Side-chain substitutions in a minibinder against N-acyl homoserine lactonase

The binder covers a surface of N-acyl homoserine lactonase, from Pseudomonadota, that is built mostly of loops. It includes several phenylalanines and prolines, a glycine-rich stretch and scattered acidic groups. The starting design, a 93-residue minibinder, meets this surface chiefly with its first strand and first helix.

Target sequence: MKTGQYLLVAMLALPAIGAAQAADTELWRLDCGSIKISDLSAFSDTLRYQGEERTLTDSCYLIRHDASYMLWDAGLPAALLGASQVGGGMKPSLATTIKDQLSRIGVAPEKIETIGISHNHFDHVGQATDFPQARLLIGKADLDGFRAEPPAFAVDPSLVSPWIDGKAPVEAVEGDKDVFGDGSVVMLSTPGHTHGSHSLLVRLASKGSVLLSGDTVHFEEQFDNNGVPPFNADRAQSLASMDRIQDMAKALNATLVVQHDANDIAKLPAFPASAN

Starting design: MRRRAFRAPDGRTVILLYESDDDDDVTNILLLLFLFFQPARYVGMDPRYLREAFEKDAPDYFSPEDDYYDDDDDAYYLTVRSKSGRRYLIIIR

The two are predicted to dock like this:
Amino acid sequence: MKTGQYLLVAMLALPAIGAAQAADTELWRLDCGSIKISDLSAFSDTLRYQGEERTLTDSCYLIRHDASYMLWDAGLPAALLGASQVGGGMKPSLATTIKDQLSRIGVAPEKIETIGISHNHFDHVGQATDFPQARLLIGKADLDGFRAEPPAFAVDPSLVSPWIDGKAPVEAVEGDKDVFGDGSVVMLSTPGHTHGSHSLLVRLASKGSVLLSGDTVHFEEQFDNNGVPPFNADRAQSLASMDRIQDMAKALNATLVVQHDANDIAKLPAFPASAN
Amino acid sequence: MRRRAFRAPDGRTVILLYESDDDDDVTNILLLLFLFFQPARYVGMDPRYLREAFEKDAPDYFSPEDDYYDDDDDAYYLTVRSKSGRRYLIIIR
Repeated sequence: MKTGQYLLVAMLALPAIGAAQAADTELWRLDCGSIKISDLSAFSDTLRYQGEERTLTDSCYLIRHDASYMLWDAGLPAALLGASQVGGGMKPSLATTIKDQLSRIGVAPEKIETIGISHNHFDHVGQATDFPQARLLIGKADLDGFRAEPPAFAVDPSLVSPWIDGKAPVEAVEGDKDVFGDGSVVMLSTPGHTHGSHSLLVRLASKGSVLLSGDTVHFEEQFDNNGVPPFNADRAQSLASMDRIQDMAKALNATLVVQHDANDIAKLPAFPASAN
Repeated sequence: MRRRAFRAPDGRTVILLYESDDDDDVTNILLLLFLFFQPARYVGMDPRYLREAFEKDAPDYFSPEDDYYDDDDDAYYLTVRSKSGRRYLIIIR
């Protein structure tokens, strides 16, 4: 009779692997002004759009990432509130402020911990000083551009004086930046319109990825016409950056939102509704 | 004397000189200047039309006063007066 030996197998208690919780991310489109263009050919270095009238939206965005709030762009200056008397083929207007829109959804201005800026032009930083406690994220070349003598066209350093005077926290962004460290909100380097221009990728649980263009393009036709506004800092960079955000949007199945295009911003819920 | 400046798309330097600090006036003048120079890259802008732009586009806010072109400086000078009576000197060179 062969006696069988039973090997005692020690059962190792494996730790329970809990599901990782994705950050709770929410996106609002804000009304940060508009610019009526009487002749859209001003936006083409290939002389397209002759005599075409267009109203460009000046949109900015509120992002909630868990308990933190971030702005993307800061719109037209509050001095334009009501009616614009400045003209010459472009007519800016501002119907409401970022602060007033935040009040309508119960967000105190002091809750804004971060302002991401697509680029240093006056129509993207105009209300930044309403949030002087916020950390400013801006492309390094565009931060440096506030200190240039003289500044480039459309750059007014007084609109961001707390950050350039060292009274508020600023981060110069080189290349791409994962804003929260979890891939939910990513600044994408898209130079050309300005040397430090960025776009923003936002990953939402239900809507999926949203890509906010900044001024990589101003309206959808610019993707098709190989045309760049004559006032852009670099034509070759602009075309390369257009290709990048188009290809990324396709690869991610993202909703691409051209921030100045009224048809594109309509892809997001009208304020006060959010995307999630 | 306070000073703001920017590089226009056609390579000119635009300078705003003023004595009193009024953020609304300076902001509005800079916005008008940005919009005036926005198409300038390919054809240039005759700076003398800037006077007309103030008369046409901002008559309730700014009144253009003296203007002249200095051949030695190759520069255009325009003074505007705000509704409150403040004066702002614009130099385009």

All structures and binding outcomes here are computed, and none has been checked by experiment. Each round makes substitutions in the incumbent, the best design so far, and is judged against it.

1. L31I changes a first-helix leucine that rests against target Leu80 and Phe122. The substitution is predicted to stabilize the complex and is carried forward. Ile31 keeps both partners and adds target Pro77, while binder Asp24 picks up target Ala79. Branching closer to the backbone probably fits this hydrophobic patch better.

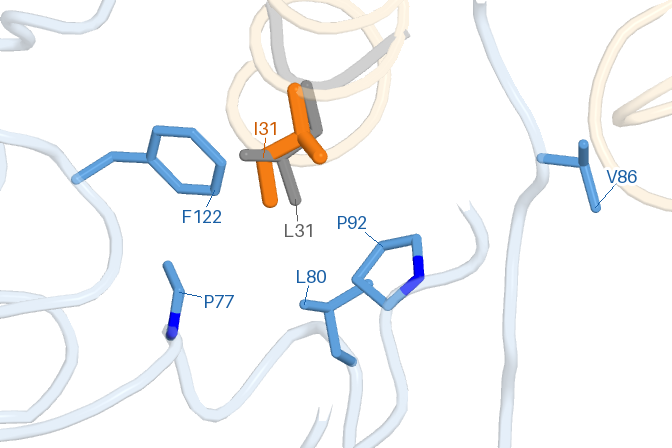
L31I beside target Pro77, Leu80 and Phe122, with the old side chain gray, the new one orange and target residues blue. Here and below, any dashes link polar atoms that lie close in one sampled model; some don't hold up in repeat predictions, and the text doesn't count them.

2. T13F/F34V/Q38M alters the second strand and first helix. Thr13 grazes target Pro150, and Phe34 lies against target Phe122, Phe153, Ala154 and Asp156. Gln38 contacts target Met90, Phe153 and Phe231 and hydrogen-bonds to the backbone of target Ala42. The predicted loss is large, and the incumbent stays. The variant cannot be placed reliably, so its contacts are unknown. Removing the Phe34 ring is a plausible cause, though this round does not isolate it.

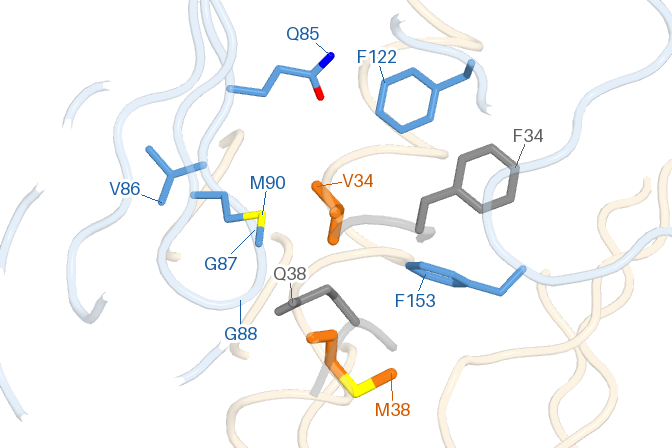
F34V/Q38M, overlaid on the earlier design's pose, near target Met90, Phe122 and Phe153.

3. In R7H/D57L/F62K, first-strand Arg7 touches target Pro150 and pairs its backbone with target Pro151 and Phe153. Second-helix Asp57 meets target Val86, and third-strand Phe62 has no lasting partner. The set is predicted to destabilize the complex and is dropped. His7 and Leu57 keep the old contacts and Lys62 makes none, although binder Arg41 loses a hydrogen bond to the backbone of target Asn232. These contacts single out no cause.

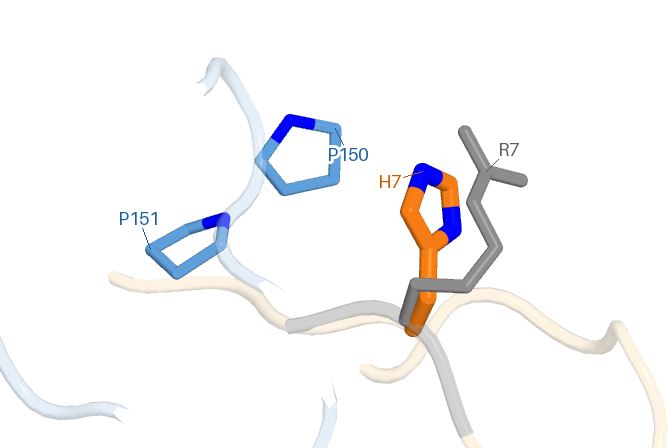
R7H beside target Pro150 and Pro151.

4. D57Y puts an aromatic ring in place of the aspartate that meets target Val86. A predicted loss follows, leaving the incumbent in place. Tyr57 reaches target Gly87 as well as Val86, but binder Thr27 loses target Ala79. The added bulk may shift how the binder sits.

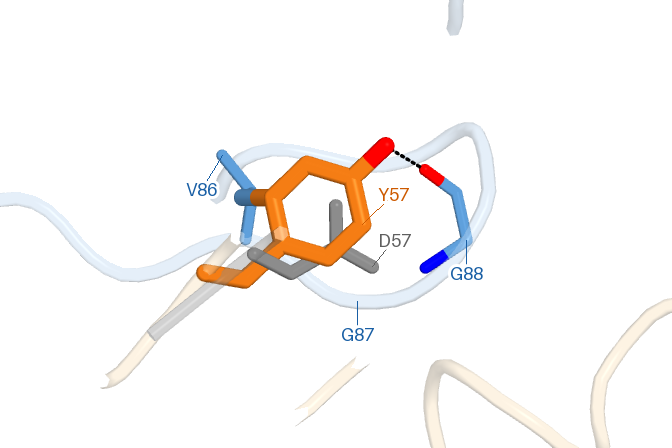
D57Y beside target Val86, Gly87 and Gly88.

5. R7E reverses the charge of the strand residue lying against target Pro150. It is predicted to destabilize the complex, so Arg7 remains. Glu7 preserves the backbone hydrogen bonds but no longer touches that proline. Arginine's long side chain may cover the ring better, and its charge may also matter, since His7 keeps the contact in a variant that still loses.

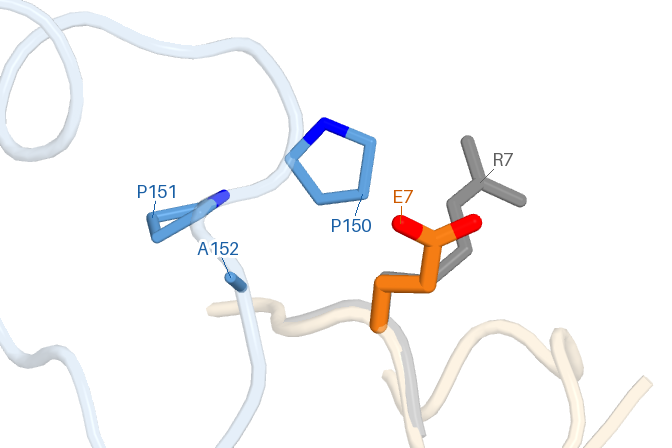
R7E beside target Pro150, Pro151 and Ala152.

6. F34L/D57E/Y61L replaces the ring contacting target Phe122 and Phe153, the aspartate at target Val86, and a loop tyrosine touching target Ala83. The result is a large predicted loss, and none is kept. No dependable binding arrangement emerges. As in round 2, Phe34 has become aliphatic, which suggests that the target's phenylalanines favor an aromatic partner, but both rounds include other substitutions.

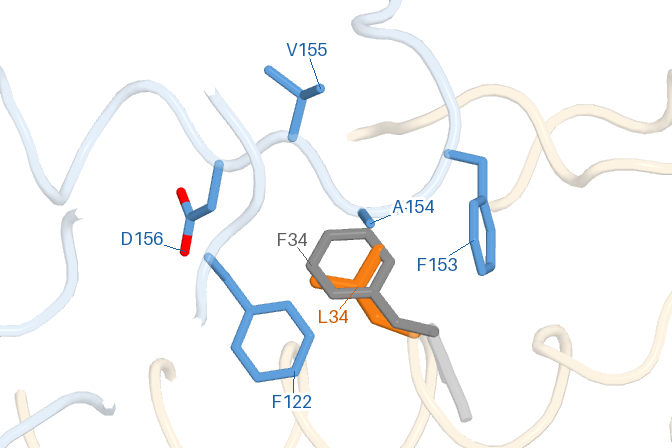
F34L among target Phe122, Phe153, Ala154, Val155 and Asp156.

7. Q38M, now alone, changes the helix glutamine that sits among target Met90, Phe153 and Phe231 and bonds to the backbone of target Ala42. It brings a predicted gain and joins the incumbent. Met38 gives up the hydrogen bond, keeps the nonpolar neighbors and adds target Phe43, while binder Phe6 gains target Phe153. A flexible hydrophobic chain likely suits these surroundings better than an amide. This points to the other substitutions, or their combination with Q38M, as the trouble in round 2.

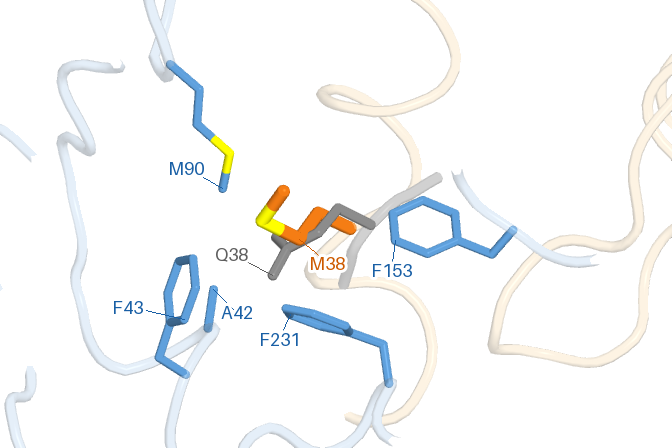
Q38M among target Ala42, Phe43, Met90, Phe153 and Phe231.

8. R3A/F6Y/Y42F involves the first strand, where Arg3 brushes target Glu149 and Phe6 contacts target Phe153, and a loop, where Tyr42 meets target Asp45 and Pro230. The combination is predicted to destabilize the complex greatly and is discarded. The binder adopts a different pose, with Tyr6 still on target Phe153 but Ala3 and Phe42 lacking steady partners. Losing the Tyr42 hydroxyl may matter, though its effect cannot be separated from the rest.

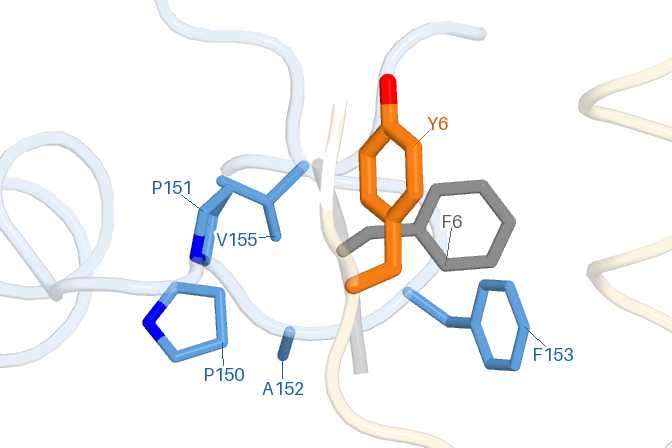
F6Y near target Pro151, Ala152, Phe153 and Val155.

9. A5P changes a first-strand alanine in marginal contact with target Pro150 and Pro151. The outcome is a predicted loss, and alanine stays. Pro5 settles against target Pro150, but binder Met38 loses target Phe43 and Phe153, and binder Tyr42 loses target Asp45. Proline restricts the backbone and lacks an amide hydrogen, so it may distort the strand and disturb packing farther away.

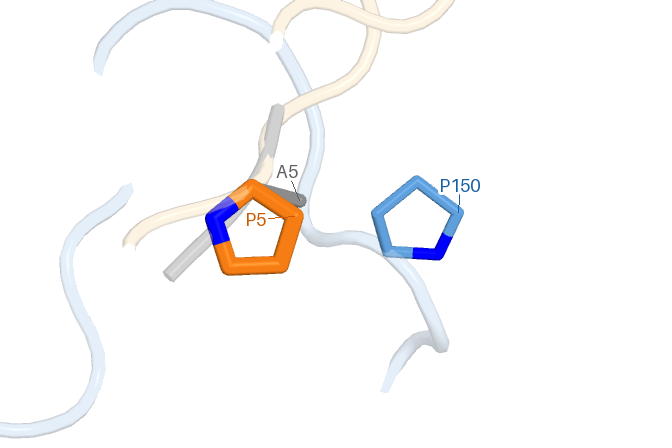
A5P beside target Pro150.

10. P9F/N28L/I31F changes loop residue Pro9, which touches target Phe153 and Phe231, and two helix positions. Asn28 skims target Ala79, Leu80 and Gln85, while Ile31 contacts target Pro77, Leu80 and Phe122. A large predicted loss leaves the incumbent unchanged. Phe9 retains its partners and Leu28 rests on target Ala79 and Leu80, but Phe31 loses target Pro77, and binder Phe6 and Met38 lose target Phe153 and Phe43, respectively. The larger rings may crowd an already close fit.

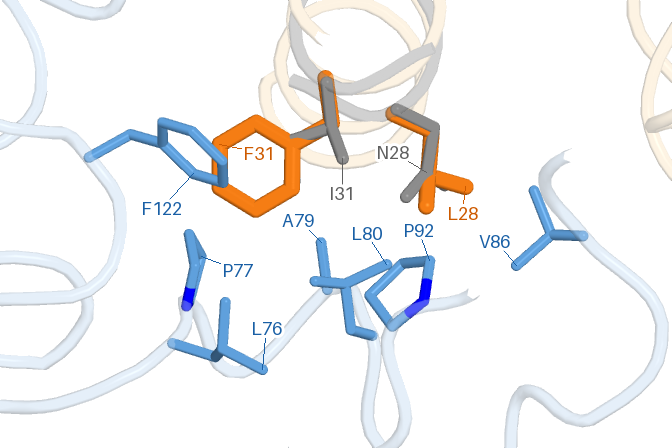
N28L/I31F near target Pro77, Ala79, Leu80 and Phe122.

11. Y42Q replaces the loop tyrosine lying against target Asp45 and Pro230. This is predicted to stabilize the complex, and the variant becomes the incumbent. Gln42 hydrogen-bonds to the backbones of target Ser41 and Ser44 and touches target Leu47 and Pro230. A flexible amide probably satisfies this exposed backbone better than a rigid ring does.

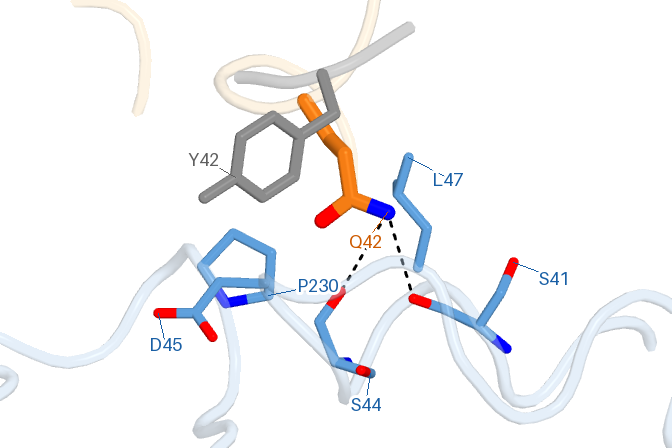
Y42Q among target Ser41, Ser44, Asp45, Leu47 and Pro230.

12. A5S adds a hydroxyl to the strand alanine that grazes target Pro150 and Pro151. Predicted stability is essentially unchanged, and the incumbent stays. Ser5 touches the prolines just as lightly, so its hydroxyl apparently finds no useful partner. Binder Asn28 and Gln42 lose packing against target Gln85 and Leu47, respectively, at no evident cost.

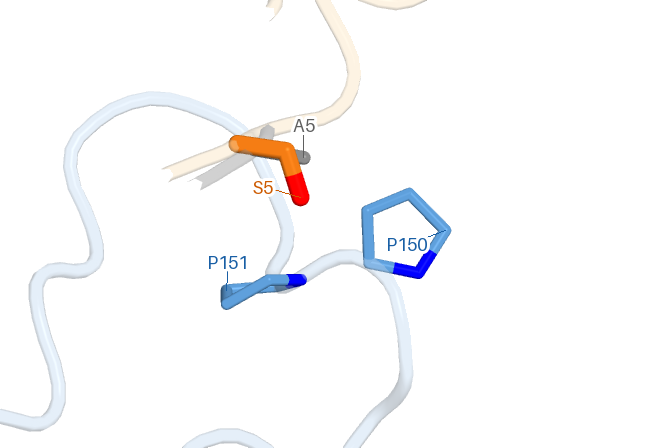
A5S beside target Pro150 and Pro151.

13. R2K/N28I/P39E changes first-strand Arg2 and first-helix Pro39, neither in steady contact with the target, along with Asn28, which now hydrogen-bonds to target Gln85. Together they yield a predicted gain and are carried forward. Lys2 remains without a partner, and Ile28 only brushes target Ala79 and Val86. Glu39 hydrogen-bonds to the backbone of target Gly89 and lies against that residue and Met90. Binder Thr13 and Leu30 gain target Pro150 and Asp156, respectively, while Phe34 trades target Phe153 and Asp156 for Val155. The new bond and the removal of a helix proline are plausible reasons, but no substitution is isolated.

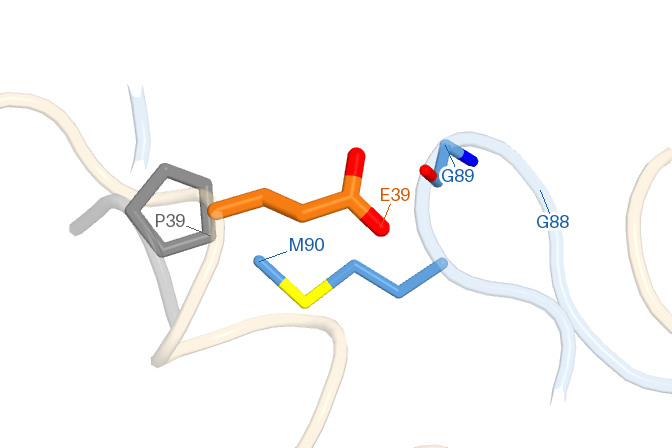
P39E beside target Gly88, Gly89 and Met90.

14. A5S is tried on the new incumbent, where Ala5 still skims target Pro150 and Pro151. The prediction is neutral, and alanine is retained. Serine makes the same faint contacts, suggesting again that a hydroxyl adds little here.

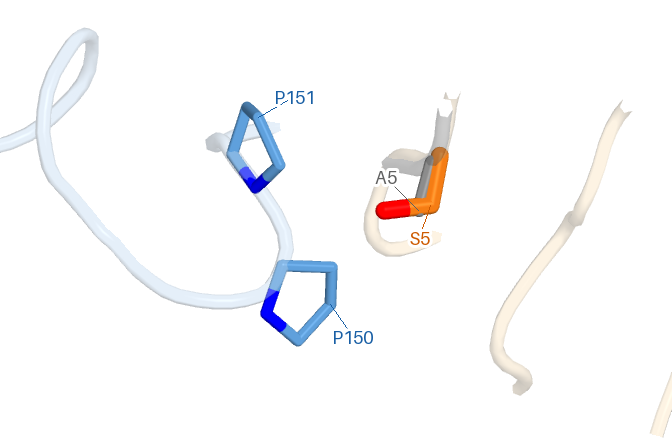
A5S with target Pro150 and Pro151.

The best design overall comes from round 13 and carries R2K/N28I/L31I/Q38M/P39E/Y42Q. It shows a large predicted gain over the start, and its interface is modelled with confidence.

Final design: MKRRAFRAPDGRTVILLYESDDDDDVTIILILLFLFFMEARQVGMDPRYLREAFEKDAPDYFSPEDDYYDDDDDAYYLTVRSKSGRRYLIIIR

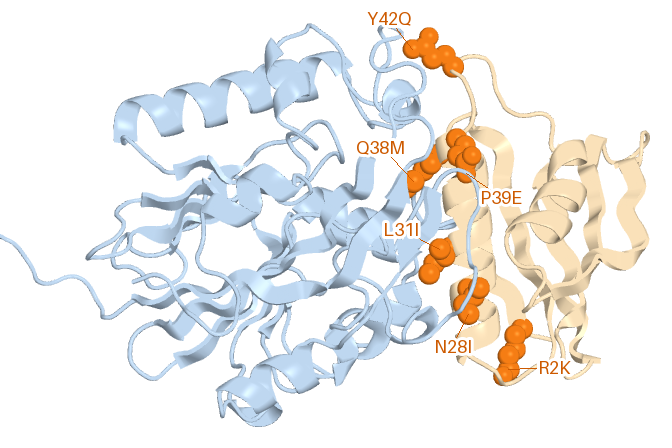
The final complex, with the target pale blue, the binder pale orange and side chains that differ from the start as orange spheres.

Against this target, the predictions favor a helix with a closely fitted hydrophobic face. It presents a branched Ile31 to target Pro77, Leu80 and Phe122, an aromatic Phe34 to target Phe122, Ala154 and Val155, and a flexible Met38 to target Met90, Phe153 and Phe231. Binder Leu32 and Leu35 extend this face over target Val86, Met90 and Pro92. Alongside it, the first strand pairs with the backbone of target Pro151 and Phe153 through Arg7, and binder Arg4 forms a salt bridge with target Asp156.

Around this core, the predictions favor polar side chains near exposed target backbone, such as binder Glu39 and Gln42, although Gln42 retains only its contact with target Pro230 in the final model. Binder position 5 accepts alanine or serine. The substitutions to avoid are proline at 5, glutamate at 7 and tyrosine at 57, each a predicted loss alone. Smaller aliphatic residues at 34 and phenylalanine at 9, 31 or 42 also look unfavorable, but that evidence comes only from combined substitutions.